# Side-chain changes in a nanobody designed against a DUF943 protein

Target, the enterobacterial putative membrane protein (DUF943) from Frateuria aurantia, possibly a single domain: MTTIIAPIIQSKTVTIIDTHQAGSFGDIIVNHLPWTDDGKISWWMHHRDEISEKYKIPHRDENGIYHVMIWSFGDGYKEEDDKDRLCFEDMTATQRCIEKNALLLISSSRNRGLVIESRGASYRIEADGSATRLRNL

Starting nanobody (VHH), the binder: QVKLQESGGGLVQPGESLTLSCAVSVRRFFIYALGWYRQAPGKQREMVASITSLGVTNYLDSVKGRFTVSRDNTKNTVKLQMNSLKPEDTAIYYCNAYVRVSDILRNYWGQGTQVTVSS

In silico complex, binder last:
Amino acid sequence: MTTIIAPIIQSKTVTIIDTHQAGSFGDIIVNHLPWTDDGKISWWMHHRDEISEKYKIPHRDENGIYHVMIWSFGDGYKEEDDKDRLCFEDMTATQRCIEKNALLLISSSRNRGLVIESRGASYRIEADGSATRLRNL
Amino acid sequence: QVKLQESGGGLVQPGESLTLSCAVSVRRFFIYALGWYRQAPGKQREMVASITSLGVTNYLDSVKGRFTVSRDNTKNTVKLQMNSLKPEDTAIYYCNAYVRVSDILRNYWGQGTQVTVSS
């Protein structure tokens, strides 16, 4: 009975494993996110103030622009390989890279406002918090 | 350290198809977007198609429905499928990568590949 309860509960709970930031670029590493775009957007919108307070992500540049990428932790930190891994230069360990499994991109700019991208779709977050799917151009 | 190499250009007849390919090496850096630009003689370079790291695509209006951009994460390639080619598509086509390097976004460009559609 433990397997049915414990794995299902843990697999649905989002845990922030680690964060990294360079200027106005933030990286948040999680165990998973909800599977749907609505679930991912809702999670970010619900937790963004807590994340900002705890991790100081996002940080706006002089033009008010920022980017935050949320990554799957997957099998964890690994050594740099020849091809594909994302490596974090603020880490001194040799195992400082993850697979490039991006889950969600949150960005803010003056001309587009707050935009969230997931799985081939992008959404503008309106002032009332609702998400409007942007047409692929 | 960042390298982009295009291939697949050539001379074709109107209505024919070409597939451009770009081999991309950025190693440990994060690619925000990959894309294709083109420049015809006497004209400004213009964006043709782009694809973001989350797979969001964008197209120049005049190629929409005819061209398709895609990326293959296992081979670190970006491709442009160009169907129903017209003489006005004649240009040098450049692969572009919008790469995060530390706290800066930088554009990297390939050398270009010629596409010629006979008139």

The site combined target strands bearing Phe25, His67, Met69, Trp71, Leu105 and Glu117 with loops bearing Glu80, Asp82, Asp84 and Lys100. The binder's CDR1 reached from the acidic loop residues to the strands, CDR2 lay around target Glu117 and Gly120, and CDR3 met target Phe25. Numbering is sequential along each chain, with no antibody scheme applied.

All structures and outcomes here came from prediction rather than experiment. Each candidate was built from and compared with the working design, the best sequence up to that point.

## L105R

L105R, in CDR3, was expected to hurt greatly. Binder Leu105 had rested on target Phe25. Arginine kept that contact and added packing on target His67 and a salt bridge to Asp61, but the binder's Arg27 and Arg28 lost contacts with target Lys100 and Cys87. The longer side chain may have gained its new partners at CDR1's expense.

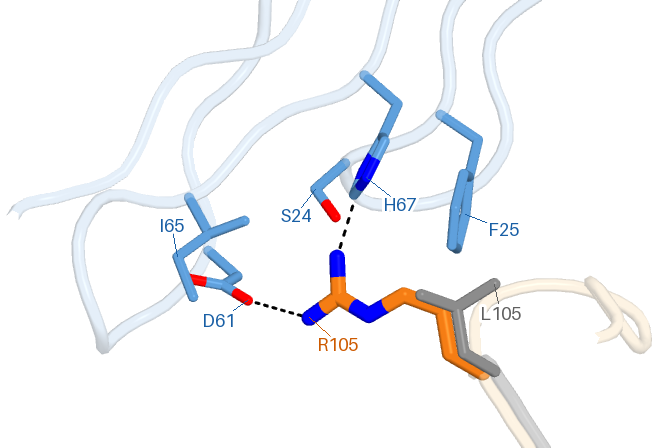
L105R near target Phe25, Asp61 and His67, with the old side chain gray, the new one orange and target residues blue. These views use one predicted model apiece and draw its polar contacts as dashes; the text counts only contacts that most of the models share.

## Y98E

Y98E, also in CDR3, was expected to help, and it entered the working design. Neither tyrosine nor glutamate touched the target steadily, so any benefit was probably indirect. Binder Arg100 gained a hydrogen bond to the backbone of target Phe25, and binder Phe30 began to pack against target Lys100, while binder Arg27 lost its backbone bond to that lysine.

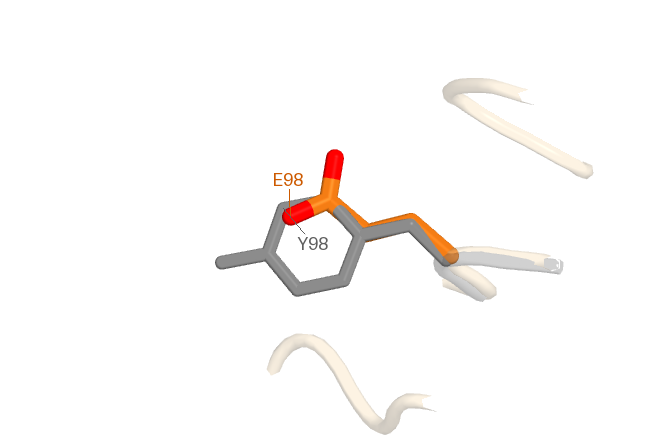
Y98E, with no target residue near enough to be drawn.

## Y32D

A large penalty was expected from Y32D in CDR1. Binder Tyr32 had lain against target Phe25, His67 and Leu105. The binder now adopted a different pose, with aspartate only grazing target Arg119 and Leu137. A short, charged side chain probably could not replace a broad ring on this largely nonpolar surface.

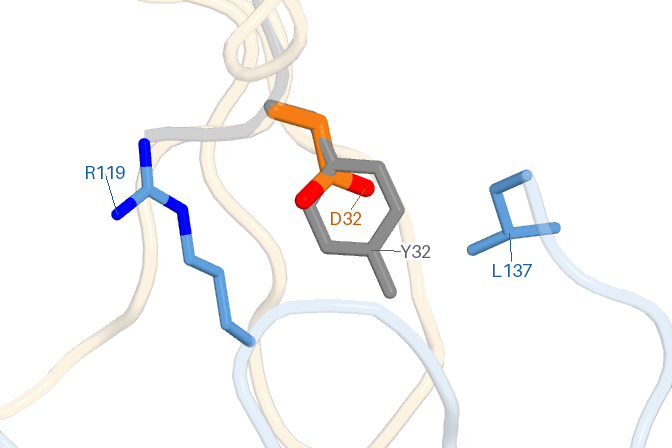
Y32D near target Arg119 and Leu137, with the old binder overlaid on the new pose.

## R27K and L105F

Together, R27K in CDR1 and L105F in CDR3 were expected to hurt badly. Binder Arg27 had hydrogen-bonded to the backbone of target Asp81, whereas lysine only skimmed the acidic loop. The new phenylalanine reached target His67 as well as Phe25, and binder Tyr32 lost its packing on both. The two rings may have competed for space, although neither change was tested alone.

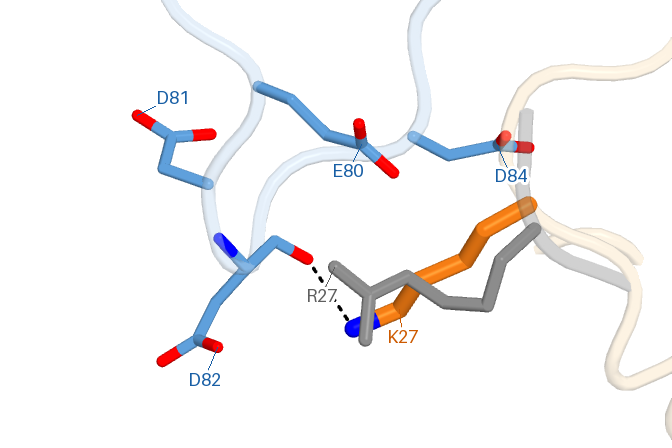
R27K beside target Glu80, Asp81, Asp82 and Asp84.

## R100M

R100M, in CDR3, was expected to do considerable harm. Binder Arg100 had packed on target Phe25, hydrogen-bonded to its backbone and formed a salt bridge with target Asp27. Methionine, long but uncharged, settled against target His67 instead. The pose shifted, and binder Arg27 and Arg28 lost bonds to the target, suggesting that the arginine's polar head helped position the whole nanobody.

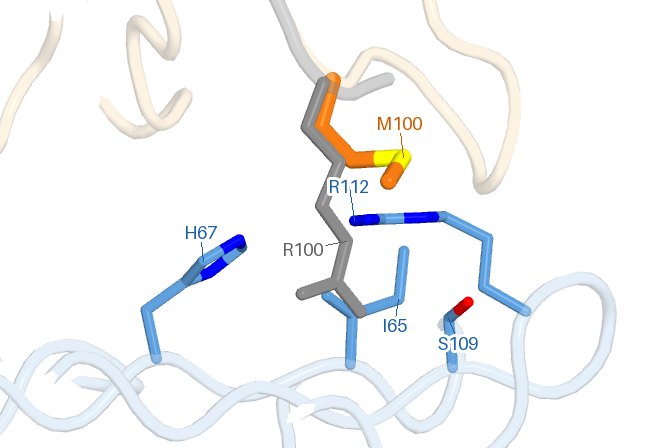
R100M near target Ile65 and His67, with the old binder overlaid on the new pose.

## R27T and S102A

The pairing of R27T in CDR1 with S102A in CDR3 was expected to hurt. Threonine made no lasting contact, giving up binder Arg27's bond to the backbone of target Asp81. Binder residue 102 only brushed the target as either serine or alanine. Removing a long, positive side chain from beside an acidic loop was a plausible cause, but the two effects could not be separated.

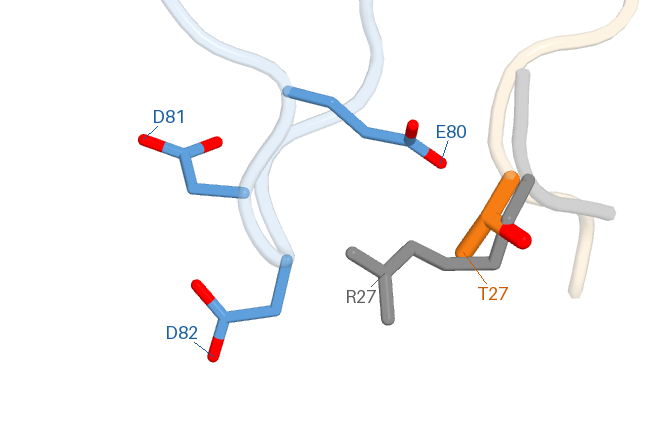
R27T beside target Glu80, Asp81 and Asp82.

## R100P

With R100P, the expected damage was severe. No reliable pose emerged, so the new contacts could not be assessed. Proline cannot reproduce arginine's bonds to target Phe25 and Asp27, and its rigid backbone may also have distorted CDR3.

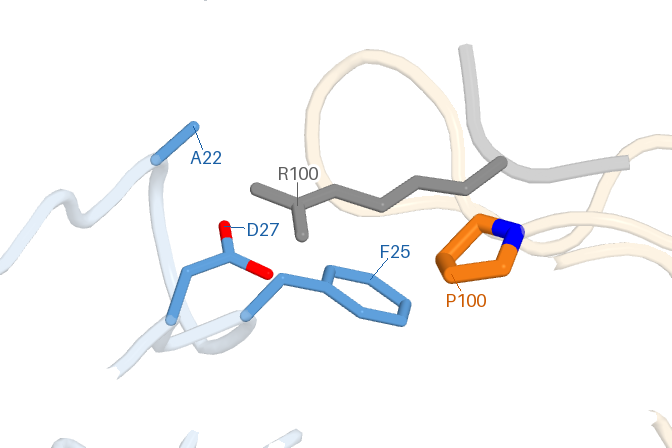
R100P overlaid on the earlier design's pose, near target Ala22, Phe25 and Asp27.

## T57F

T57F, in CDR2, was expected to hurt. Binder Thr57 had hydrogen-bonded to target Asn136 through both backbone and side chain, while phenylalanine made only glancing contact with Asn136 and Leu137. Nearby, binder Leu54 traded target Met69 for Leu104. A bulky ring may have been a poor fit for this polar edge.

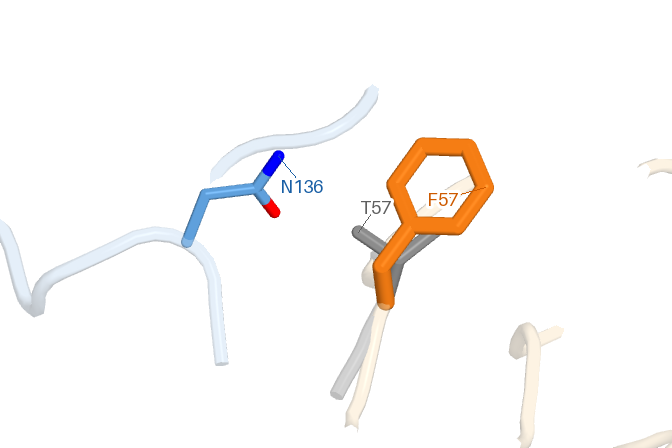
T57F beside target Asn136.

## V56I

Although chemically modest, V56I in CDR2 was expected to hurt greatly. Isoleucine met the same target residues as valine: Glu117, Gly120, Ala121 and Ser122. Binder Leu54 again moved from target Met69 to Leu104, and binder Arg28 lost its backbone bond to target Cys87. The extra carbon may have crowded a snug fit, but the contacts did not explain the size of the penalty.

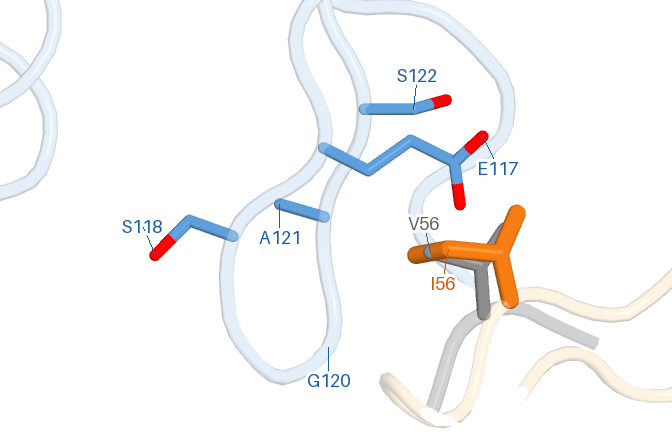
V56I against target Glu117, Gly120, Ala121 and Ser122.

## L105Y

L105Y was expected to be harmful. Where binder leucine had packed on target Phe25, tyrosine covered both Phe25 and His67. Binder Tyr32 lost those contacts and hydrogen-bonded to target Glu117 instead. Every larger side chain tried at binder position 105 so far had reached His67, and both rings had displaced Tyr32, suggesting little spare room.

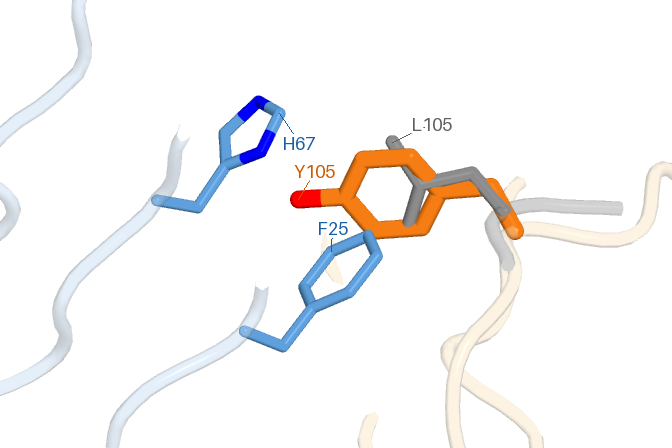
L105Y against target Phe25 and His67.

## L54T

A heavy cost was expected for L54T in CDR2. Binder Leu54 had nestled among target Met69, Ala102, Leu105, Glu117 and Ser118. Threonine kept the backbone bond to target Gly120 and added a hydrogen bond to Glu117, but lost the packing. The polar bond apparently could not make up for leaving this largely hydrophobic patch unfilled.

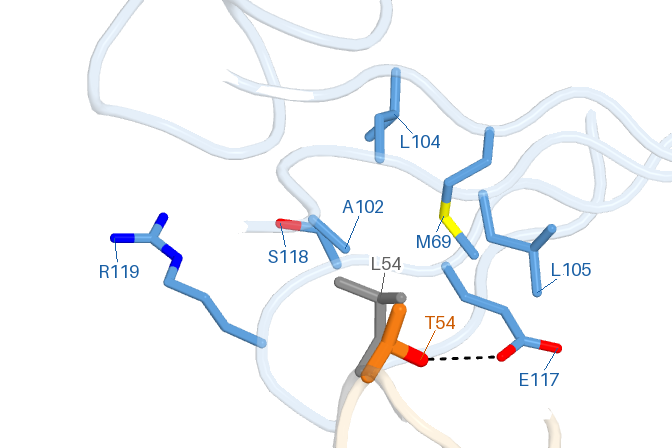
L54T near target Met69, Ala102, Leu105 and Glu117.

## F29Q and S53A

F29Q in CDR1 and S53A in CDR2 were jointly expected to help, and both were carried forward. Binder residue 29 kept its hydrogen bond to target Lys100, which used the backbone and did not require a ring. Binder Ser53 had grazed target Met69, whereas alanine made no steady contact. Binder Tyr32 gained packing on Met69, and binder Arg27 lost its bond to target Asp81. These small shifts did not clearly explain the gain, and neither change could be credited alone.

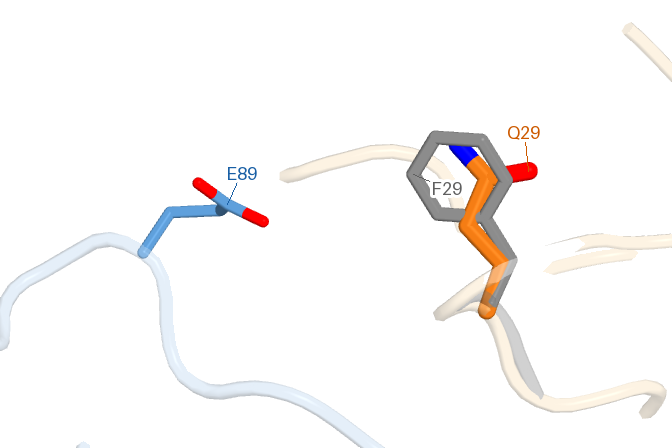
F29Q near target Glu89.

## L54I

L54I was expected to hurt severely. Isoleucine retained target Leu105, Glu117 and the backbone bond to Gly120, but exchanged Met69 and Ala102 for Leu104 and Ser118. The binder's Arg28, Thr52 and Lys64 also lost contacts. Like threonine, isoleucine branches next to the backbone, so this patch seemed to require leucine's shape as well as its hydrophobicity.

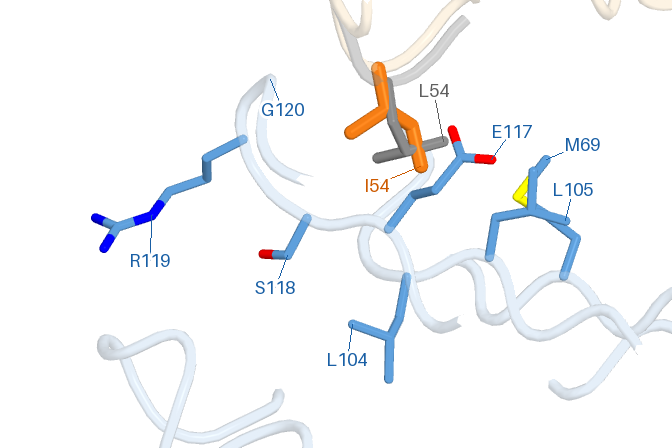
L54I among target Met69, Leu104, Leu105, Glu117 and Gly120.

## R106K

R106K, in CDR3, was expected to make little difference and was not adopted. Neither side chain had a steady partner on the target, and the positive charge was preserved.

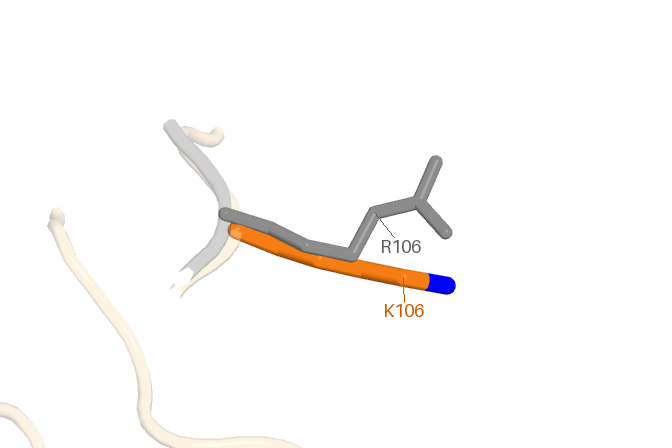
R106K, with no target residue within drawing range.

## F30S

A benefit was expected from F30S in CDR1, which joined the working design. Binder Phe30 had packed on target Met69, Trp71 and Lys100, and serine kept only Trp71. Binder Leu54 also lost Met69. In return, binder Ser25 hydrogen-bonded to target Asp84, and the backbone of binder Val26 bonded to target Asp84 and Lys100. Removing the ring may have let the start of CDR1 settle closer to these loop residues.

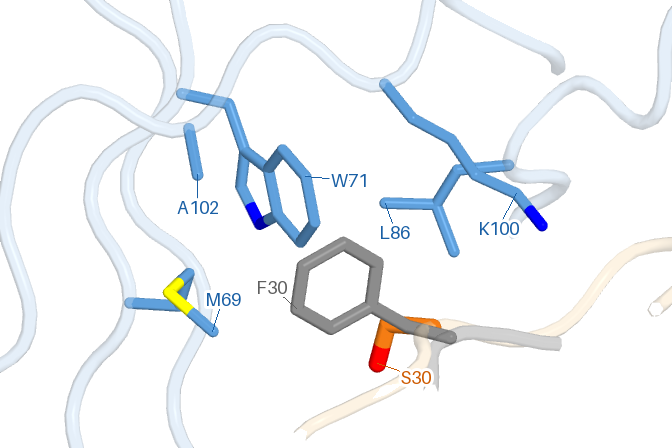
F30S near target Met69, Trp71 and Lys100.

## R100F and L105F

Combining R100F and L105F in CDR3 was expected to hurt greatly. Both original residues had packed on target Phe25, and the candidate had no dependable pose. Phenylalanine could not supply binder Arg100's salt bridge to target Asp27, and a ring at binder position 105 may have added crowding. Their separate contributions remained unknown.

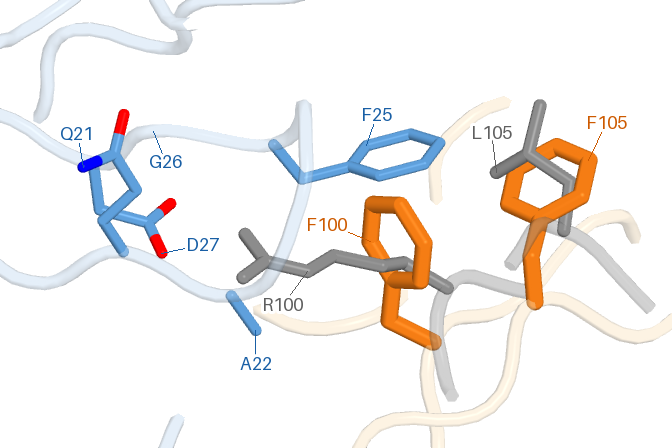
R100F and L105F overlaid on the earlier design's pose, near target Ala22, Phe25 and Asp27.

## T57N and I104Y

T57N in CDR2 with I104Y in CDR3 was expected neither to help nor to hurt, and the working design stayed as it was. Asparagine lost binder Thr57's hydrogen bond to target Asn136, and binder Ser25 lost its bond to target Asp84. Binder residue 104 only skimmed target Phe25 before and after. Unless the changes offset each other, the Asn136 bond was dispensable, and bulk better explained the earlier cost of T57F.

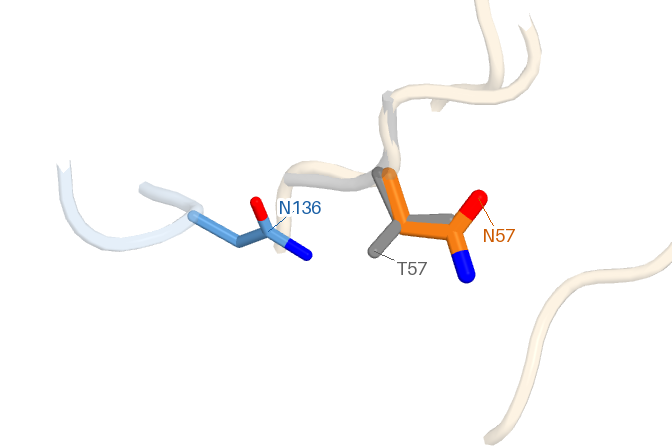
T57N beside target Asn136.

## The resulting design

The best design carried Y98E, F29Q, S53A and F30S. It was expected to be a large improvement on the starting nanobody, and its interface was predicted with confidence.

Final sequence: QVKLQESGGGLVQPGESLTLSCAVSVRRQSIYALGWYRQAPGKQREMVASITALGVTNYLDSVKGRFTVSRDNTKNTVKLQMNSLKPEDTAIYYCNAEVRVSDILRNYWGQGTQVTVSS

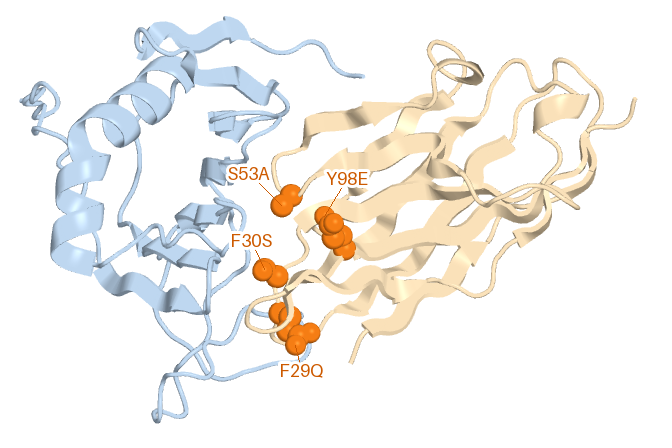
The whole final complex, with the target pale blue, the binder pale orange and side chains differing from the start as orange spheres.

## What the predictions favored for this target

The predictions favored an arginine at binder position 100, pairing with target Asp27 and engaging both the ring and backbone of target Phe25. Binder position 32 suited tyrosine, spread across target Phe25, His67 and Met69. In CDR2, the preference was for exact hydrophobic shapes: binder Leu54 against target Ala102 and Leu105, and binder Val56 against the target's Gly120 to Ser122 stretch.

At CDR1, a small residue at binder position 30 was favored, with hydrogen bonds from binder Ser25 and Val26 to the target's loops. Binder Arg27 and Arg28 complemented acidic target Glu80, although Arg27 was changed only in pairs and Arg28 never. Glutamate at binder position 98 was favored without direct contact, as were Gln29 and Ala53 in combination.

The binder changes to avoid, on these predictions, were removing the charge at 100, replacing the ring at 32 with a short acid, branching next to the backbone at 54, and adding bulk at 56, 57 or 105. New contacts at a changed residue were a poor guide when established ones were lost elsewhere.